Recognition of a helix and loop on ThiS by an antibody Fv

The site on the bacterial sulfur carrier protein ThiS posed a problem of mixed chemistry. Along a short helix and the following loop, leucines and an isoleucine lay among glutamate, asparagine, lysine and histidine. Covering such a surface means burying nonpolar groups while compensating their polar neighbours for the water they lose.

The target sequence was: MRIFVNGKEQTFAKGITVSGLLELLNIKLHGIAVELNLEIVPKSRYAETVLRDSDKIEIVQMVGGG

The starting Fv was: VH: QVQLQESGPGLVKPSQTLSLTCSFSGFSLSTVGVGVGWIRQPSGKGLEWLAHINAYDIKFYNPSLKSRLTISKDTSKNQVSLKITSVTAADTAVYFCARFVFDLYAFDSWGQGTLVTVSS VL: DIQMTQSTSSLSASVGDRVTITCRASQSIDGDLNWYQQKPGKAVKLLIYWADSLASGVPSRFSGSGSGTDYTLTISSLQQEDFATYFCQQSYDDSLTFGQGTKLEIK

Backbone model:
């Protein structure tokens, strides 16, 4: 399964969630925001949000504001 | 209900390998977002994190101890094991296993601990 | 490794007191700090994560605060069951270091 993470194409196992991707990349949840296909994903939904082929995910570190 | 139980040898001789097993219930390591780790406490002293392992089989080790540690899991048995090679008296401690929650980056449920004494 | 310092190793207080326990990091940890409670013969309990978020099932008399290098755990009205040793832990880097602990004793 191919997805775009911060504009870069990467390959992941089918069925990975937002939480699973963040854990696989070791990106801690504190101080980040996630946008999936131009929609914000609330932290409470990371574990239930399944990524699909060709999805575009943006992971942003919210420094200074948070 | 999440429960963890440590099992270990009680007494280990210097230079031997210490083997510990964590048996747990109420969650599975097939679930992404949780892991199991080990923390130890020498008598009358503070806590020291040793290692943890997650559902992806990614292993995290305390950098100062990494060369002596091996963590592994058996997901079907709900068990996580830790080996510490070449033990000395400095490895005498209570050993805890605990559930690691990635979303918190914290150990949210702990076992009661098991004492391991390294003595001739 | 990031060093975590709890400058007070032991603190005496009475039931009903407001108690503050401090923790200092050797560098800024951006609020990536946990608090744990340990009682003799009991499992360690997570109290606070991310400096100020209350863990599930923890009484509201516990609170955390701080930023940068300086963090505090506050118990607003001390209860008999709160006499324990309290540890901070940084979750900022790969070393996951604990403070040395602060033992809260009955006065």
């Amino acid at each position: 399964m191919r997805i775009f993470v911060n504009g870069k194409e990467q390959t992941f196992a089918k069925g990975i969630t937002v939480s699973g991707l963040l854990e696989l990349l070791n990106i801690k949840l504190h101080g980040i925001a996630v946008e999936l296909n131009l929609e914000i994903v609330p932290k409470s939904r990371y574990a239930e949000t399944v990524l699909r082929d060709s999805d575009k995910i943006e992971i942003v570190q919210m420094v200074g504001g948070g | 209900q999440v429960q963890l139980q440590e099992s270990g040898p009680g007494l280990v001789k210097p230079s031997q390998t210490l083997s510990l097993t964590c048996s747990f219930s109420g969650f599975s390591l097939s679930t992404v977002g949780v892991g199991v780790g080990w923390i130890r406490q020498p008598s009358g002293k503070g806590l020291e994190w040793l290692a943890h392992i997650n559902a992806y089989d990614i292993k995290f080790y305390n950098p100062s101890l990494k060369s002596r540690l091996t963590i592994s899991k058996d997901t079907s048995k709900n068990q996580v094991s830790l080996k510490i090679t070449s033990v000395t008296a400095a490895d005498t401690a209570v050993y805890f296993c605990a559930r690691f929650v990635f979303d918190l980056y914290a150990f949210d449920s702990w076992g009661q601990g098991t004492l391991v004494t390294v003595s001739s | 490794d990031i060093q975590m310092t709890q400058s007070t190793s032991s603190l005496s207080a009475s039931v009903g007191d407001r108690v503050t326990i401090t923790c200092r990091a050797s560098q800024s940890i951006d609020g990536d700090l946990n608090w744990y409670q340990q009682k003799p013969g009991k499992a360690v309990k997570l109290l606070i994560y991310w400096a100020d978020s209350l863990a599930s099932g923890v009484p509201s008399r516990f609170s955390g605060s701080g930023s940068g290098t300086d963090y505090t755990l506050t118990i607003s009205s001390l209860q008999q069951e709160d006499f324990a040793t309290y540890f901070c832990q940084q979750s900022y880097d790969d070393s996951l270091t604990f403070g040395q602990g602060t033992k809260l004793e009955i006065k």

All structures and binding effects here were model predictions, and experiments might show otherwise. Numbering is sequential along each chain and follows no antibody scheme. Binder residues are marked VH or VL, and unmarked residues belong to ThiS. Each variant was made from the best design so far, the incumbent, and its substitutions were kept only if it ranked higher.

The first variant changed VL aspartate 32 to lysine and VL serine 91 to arginine. The aspartate, in CDR-L1, had formed a salt bridge with Lys28 and a hydrogen bond with His30, while the serine, in CDR-L3, bonded to Lys28 through its backbone. The substitutions reduced predicted affinity. No reliable pose emerged, but positive charges beside Lys28 would plausibly repel it.

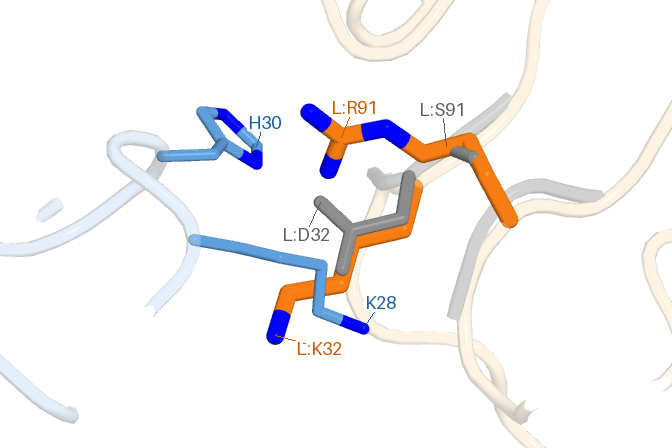
VL aspartate 32 to lysine and serine 91 to arginine are laid onto the earlier pose, with old side chains gray, new ones orange, and target Lys28 and His30 blue. Dashes in these pictures mark polar contacts in a single prediction; the description keeps to bonds found in a majority of the models.

VL aspartate 32 to serine was paired with VL aspartate 94 to tyrosine, at a CDR-L3 position that had grazed Asn26. According to the prediction, this variant bound worse than the incumbent. Its placement was uncertain. Removing acidic groups near the Lys28 loop was a likely cause, although neither substitution was tested alone.

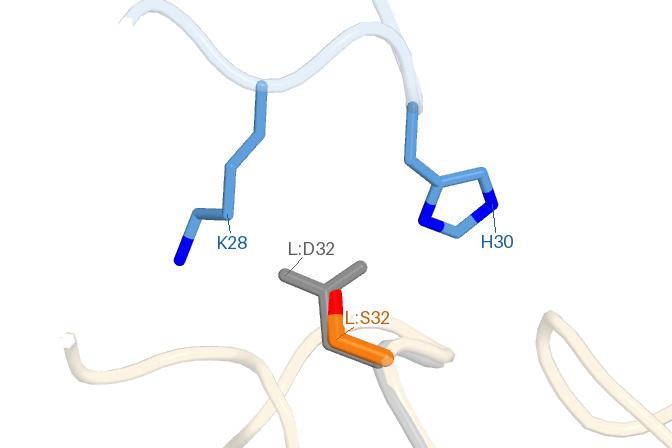
VL aspartate 32 to serine is laid onto the earlier pose beside target Lys28 and His30.

Next came VH aspartate 103 to threonine, in CDR-H3, with VL aspartate 93 to asparagine, in CDR-L3. The former aspartate had rested against Leu29, and the latter had brushed Lys28. Compared with the incumbent, the pair was predicted to reduce affinity. Both substitutions removed negative charge, but without a dependable pose the cause remained open.

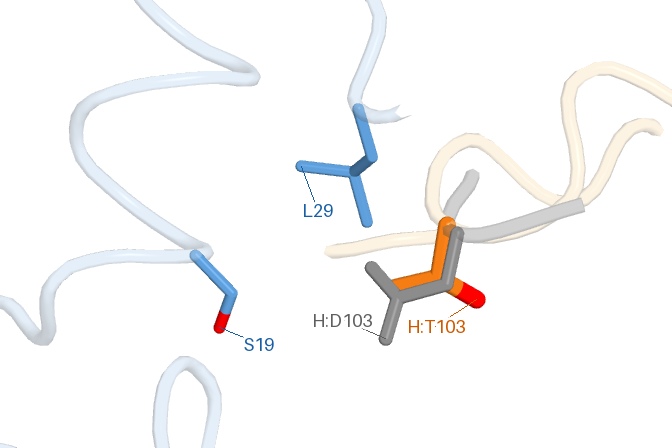
VH aspartate 103 to threonine is shown with target Ser19 and Leu29.

VH tyrosine 105 to phenylalanine accompanied VL aspartate 30 to glycine. The tyrosine had hydrogen-bonded to Asn26 and lain against Lys28, whereas the aspartate only skimmed His30. These changes in CDR-H3 and CDR-L1 weakened modelled binding and left the geometry unsettled. Loss of the hydroxyl was a reasonable suspect, though glycine might also have loosened its loop.

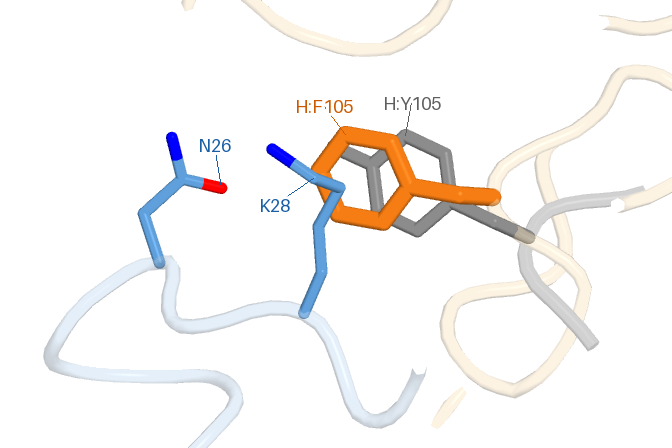
VH tyrosine 105 to phenylalanine is shown with target Asn26 and Lys28.

Another variant combined VH phenylalanine 60 to leucine with VL serine 91 to glutamate. The CDR-H2 ring had leaned on Asn26, and the serine backbone had bonded to Lys28. The substitutions were about neutral with respect to predicted affinity. The glutamate kept the backbone bond and added a salt bridge to Lys28, while the leucine scarcely reached Asn26. A gain and a loss may have cancelled.

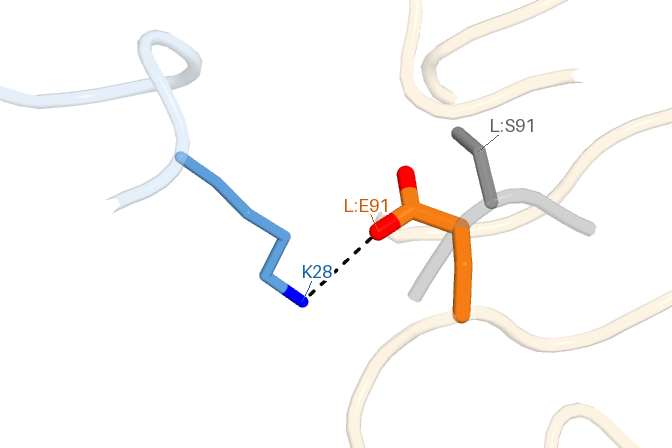
VL serine 91 to glutamate is shown with target Lys28.

VH tyrosine 105 to phenylalanine was then made alone, keeping the ring that had met Lys28 and deleting the hydroxyl. According to the prediction, the variant bound worse than the incumbent. Its contacts could not be assigned, but so small a chemical change pointed to the hydrogen bond with Asn26 as the missing support.

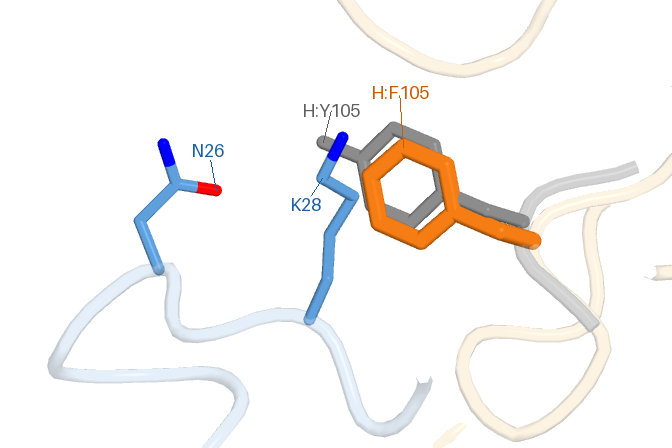
The single substitution of VH tyrosine 105 to phenylalanine appears beside target Asn26 and Lys28.

VL glycine 31 to leucine came with VL tryptophan 50 to tyrosine. The glycine had lain at the fringe of His30, and the CDR-L2 tryptophan had covered Leu29 and His30. Compared with the incumbent, the pair was predicted to roughly preserve affinity. The leucine found no lasting contact. The tyrosine lost Leu29 but stayed against His30 and hydrogen-bonded to it, perhaps an even exchange.

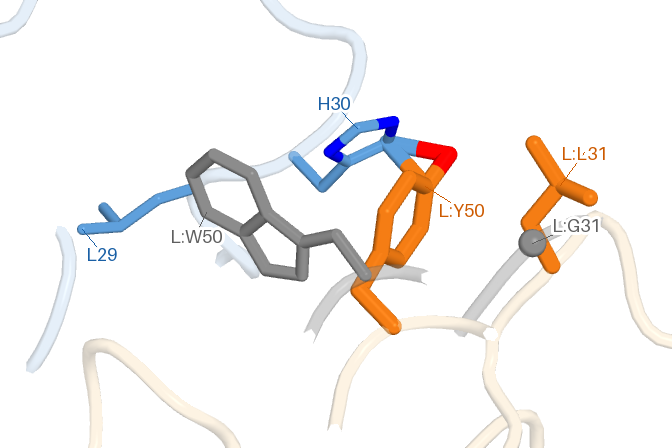
VL tryptophan 50 to tyrosine and glycine 31 to leucine are shown with target Leu29 and His30.

VH tyrosine 56 to valine replaced a residue that had lain across Gly20, Glu23 and Leu24 and hydrogen-bonded to the Gly20 backbone. This CDR-H2 substitution weakened computed binding, and no trustworthy pose resulted. Glycine leaves a shallow patch on a helix, which a flat ring could probably cover better than a short, branched side chain.

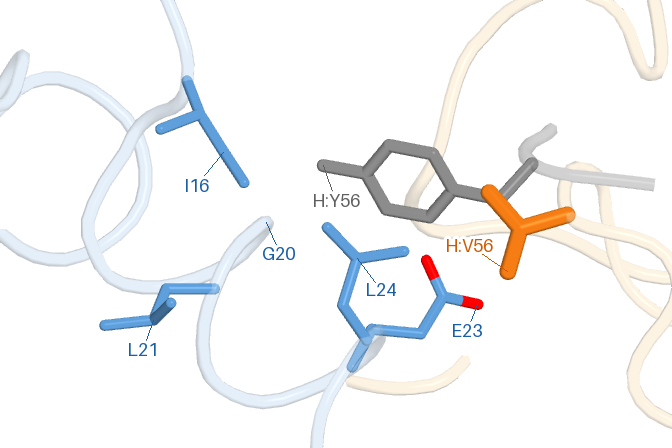
VH tyrosine 56 to valine is shown with target residues including Gly20, Glu23 and Leu24.

VH phenylalanine 102 to asparagine altered a CDR-H3 residue nestled among Leu22, Glu23, Ile27 and Leu29. The substitution reduced predicted affinity. The new arrangement was unclear, but a small polar amide would be a poor replacement for a ring in this largely hydrophobic setting.

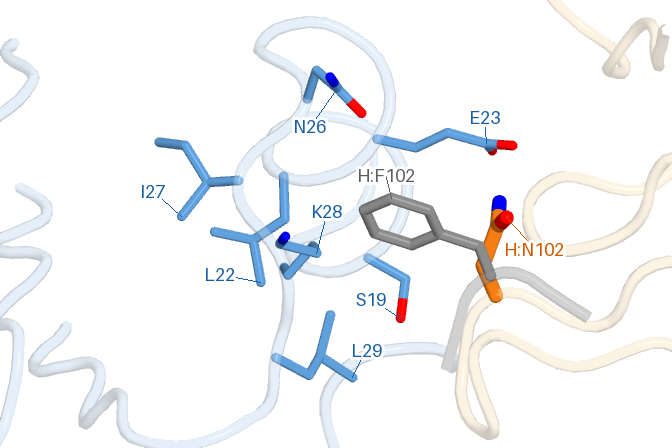
VH phenylalanine 102 to asparagine is laid onto the earlier pose among target residues including Leu22, Ile27 and Leu29.

The rings facing the helix and that hydrophobic patch were next changed together, VH tyrosine 56 to phenylalanine and VH phenylalanine 102 to leucine. According to the prediction, the variant bound worse than the incumbent, and it could not be placed securely. Nonpolar character alone was apparently insufficient, but the costs of the lost hydroxyl and the lost ring could not be separated.

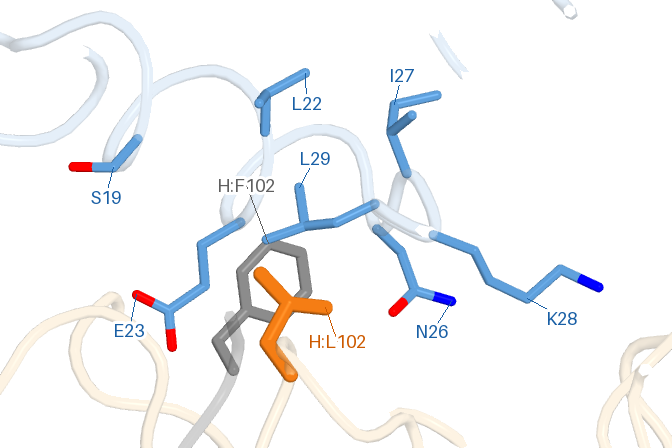
VH phenylalanine 102 to leucine is shown among target residues including Leu22, Ile27 and Leu29.

VH valine 32 to leucine lengthened a CDR-H1 side chain that had just reached Gly20 and Glu23. Compared with the incumbent, it was predicted to leave affinity about unchanged. The leucine settled against Gly20, Glu23 and Leu24, but VH Tyr56 lost its Gly20 hydrogen bond and its Glu23 contact. The two side chains seemed to compete for the same surface.

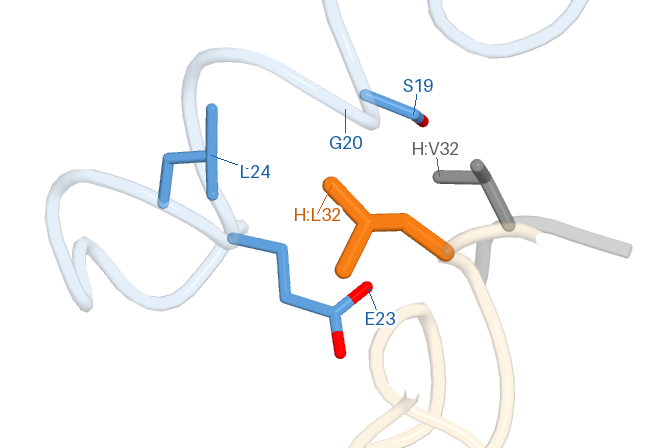
VH valine 32 to leucine is shown with target Ser19, Gly20, Glu23 and Leu24.

VH alanine 55 to serine was combined with VL aspartate 30 to asparagine. The alanine had made no consistent contact, and the aspartate had skimmed His30. These changes in CDR-H2 and CDR-L1 strengthened predicted binding, and both were carried forward. The serine now brushed Glu23, while the asparagine remained marginal to His30. A hydroxyl near the glutamate may have helped, but such faint contacts did not establish which substitution mattered.

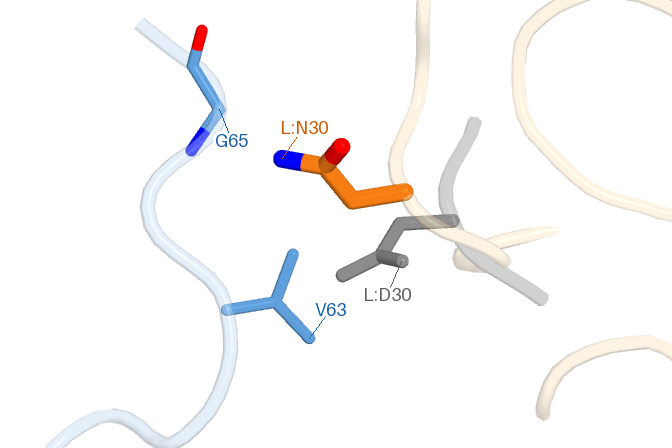
VL aspartate 30 to asparagine is shown with target Val63 and Gly65.

In the new incumbent, VH tyrosine 105 to phenylalanine again altered the residue that bonded to Asn26 and lay against Lys28. The substitution greatly reduced predicted affinity and gave no convincing pose. Its cost in both backgrounds supported the inference that the hydroxyl was important.

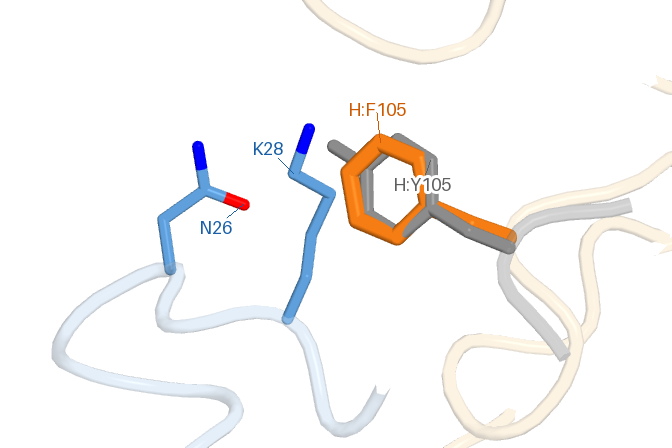
VH tyrosine 105 to phenylalanine is drawn beside target Asn26 and Lys28.

VL asparagine 30 to histidine changed a residue in glancing contact with the target's His30. According to the prediction, the variant bound worse than the incumbent. The new histidine touched the same residue just as lightly, so the contacts did not explain the loss.

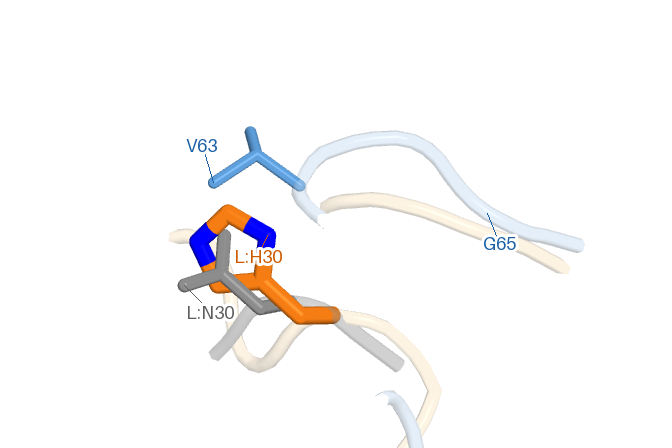
VL asparagine 30 to histidine is shown with target Val63 and Gly65.

VH asparagine 54 to histidine replaced a CDR-H2 side chain that had rested against Glu23. Compared with the incumbent, it was predicted to reduce affinity sharply. The variant had no well-defined pose, but the larger, rigid ring may have crowded the glutamate, which also received a backbone hydrogen bond from VH Gly33.

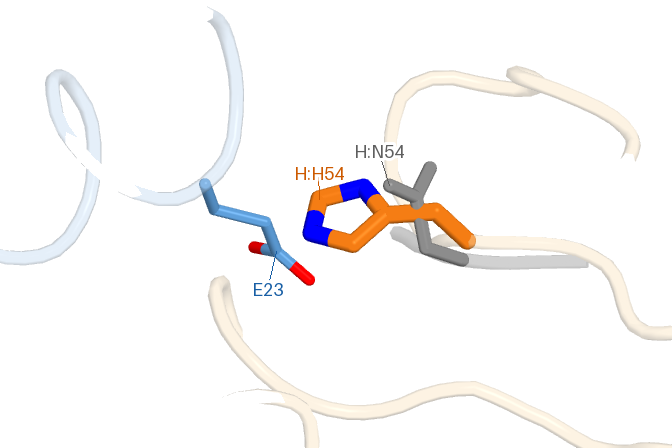
VH asparagine 54 to histidine is laid onto the earlier pose beside target Glu23.

VL asparagine 30 to leucine was paired with VL tyrosine 92 to lysine. The asparagine had grazed the target's His30, and the tyrosine had bonded to Lys28 through its backbone. These changes in CDR-L1 and CDR-L3 strengthened modelled binding, and both were kept. The light touch on His30 and the backbone bond persisted. A main-chain bond can survive a change of side chain, which may explain why lysine was tolerated, but the source of the gain was unclear.

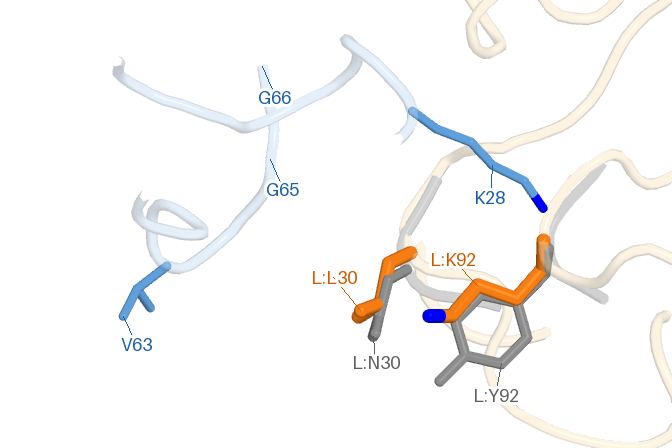
VL asparagine 30 to leucine and tyrosine 92 to lysine are shown with target Lys28, Val63, Gly65 and Gly66.

VH valine 34 to methionine changed a CDR-H1 residue at the edge of Glu23. The substitution enhanced predicted affinity and passed into the incumbent. The methionine itself still only brushed Glu23, but nearby VH Val32 came to rest against Ser19. The benefit may therefore have been indirect, arising from a small adjustment of the loop.

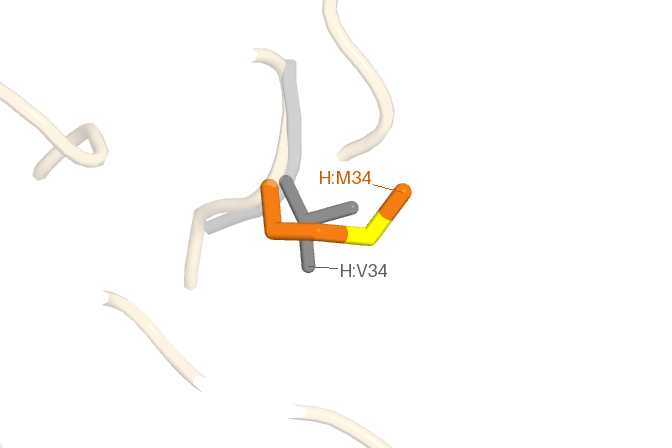
VH valine 34 to methionine is shown, with no target residue close enough to be drawn.

VH tyrosine 56 to isoleucine replaced the ring that still covered Gly20, Glu23 and Leu24, though by now without its hydrogen bond. According to the prediction, the variant bound far worse than the incumbent. The isoleucine retained only Leu24. Elsewhere VH Phe102 lost Ile27, while VL Trp50 gained contact with Leu29. As with valine, a branched aliphatic side chain seemed unable to span the face of the helix.

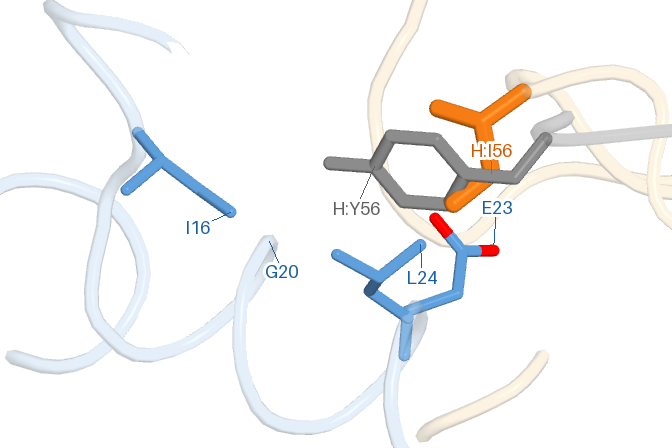
VH tyrosine 56 to isoleucine is shown with target Ile16, Gly20, Glu23 and Leu24.

The best design overall differed from the start by VH valine 34 to methionine, VH alanine 55 to serine, VL aspartate 30 to leucine and VL tyrosine 92 to lysine. It ranked far above the starting Fv, and its interface was predicted with confidence. In that model VH Ser55 hydrogen-bonded to Glu23, and the salt bridge to Lys28 came from VL Asp94, while VL Asp32 kept its bond to His30.

Its sequence was: VH: QVQLQESGPGLVKPSQTLSLTCSFSGFSLSTVGMGVGWIRQPSGKGLEWLAHINSYDIKFYNPSLKSRLTISKDTSKNQVSLKITSVTAADTAVYFCARFVFDLYAFDSWGQGTLVTVSS VL: DIQMTQSTSSLSASVGDRVTITCRASQSILGDLNWYQQKPGKAVKLLIYWADSLASGVPSRFSGSGSGTDYTLTISSLQQEDFATYFCQQSKDDSLTFGQGTKLEIK

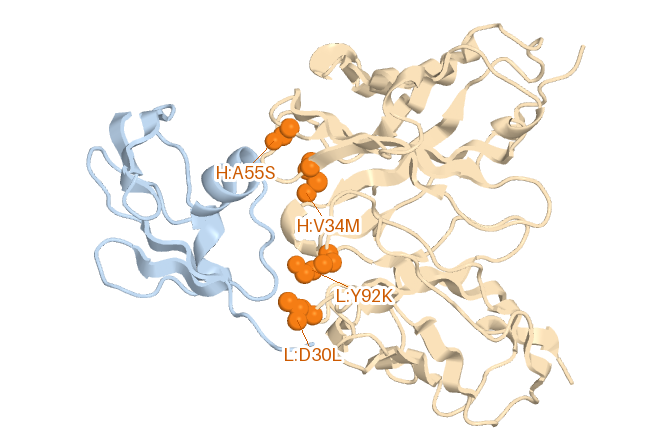
The whole final complex is shown with the target pale blue, the binder pale orange, and the side chains that differ from the start as orange spheres.

The predictions favoured a binder built around three aromatic residues: VH Tyr56 across the helix at Gly20, Glu23 and Leu24, VH Phe102 among Leu22, Ile27 and Leu29, and VH Tyr105 with its hydroxyl available to Asn26. Around Glu23 they favoured compact polar partners, namely VH Asn54, VH Ser55 and the backbone of VH Gly33, with methionine nearby at VH 34. Opposite Lys28 and His30 they favoured an acidic surface that included VL Asp32 and VL Asp94. The evidence for these two acids, and for VH Ser55, VL Leu30 and VL Lys92, came only from paired substitutions, as did the apparent tolerance of either tryptophan or tyrosine at VL 50.

The predictions argued against branched aliphatic residues at VH 56, a small polar residue at VH 102, loss of the hydroxyl at VH 105, and histidine at VH 54 or VL 30. They also disfavoured stripping pairs of acids from around the Lys28 loop, or placing positive charges together at VL 32 and VL 91. That caution about charge depended on position, since lysine was accommodated at VL 92, where the bond to Lys28 ran through the backbone.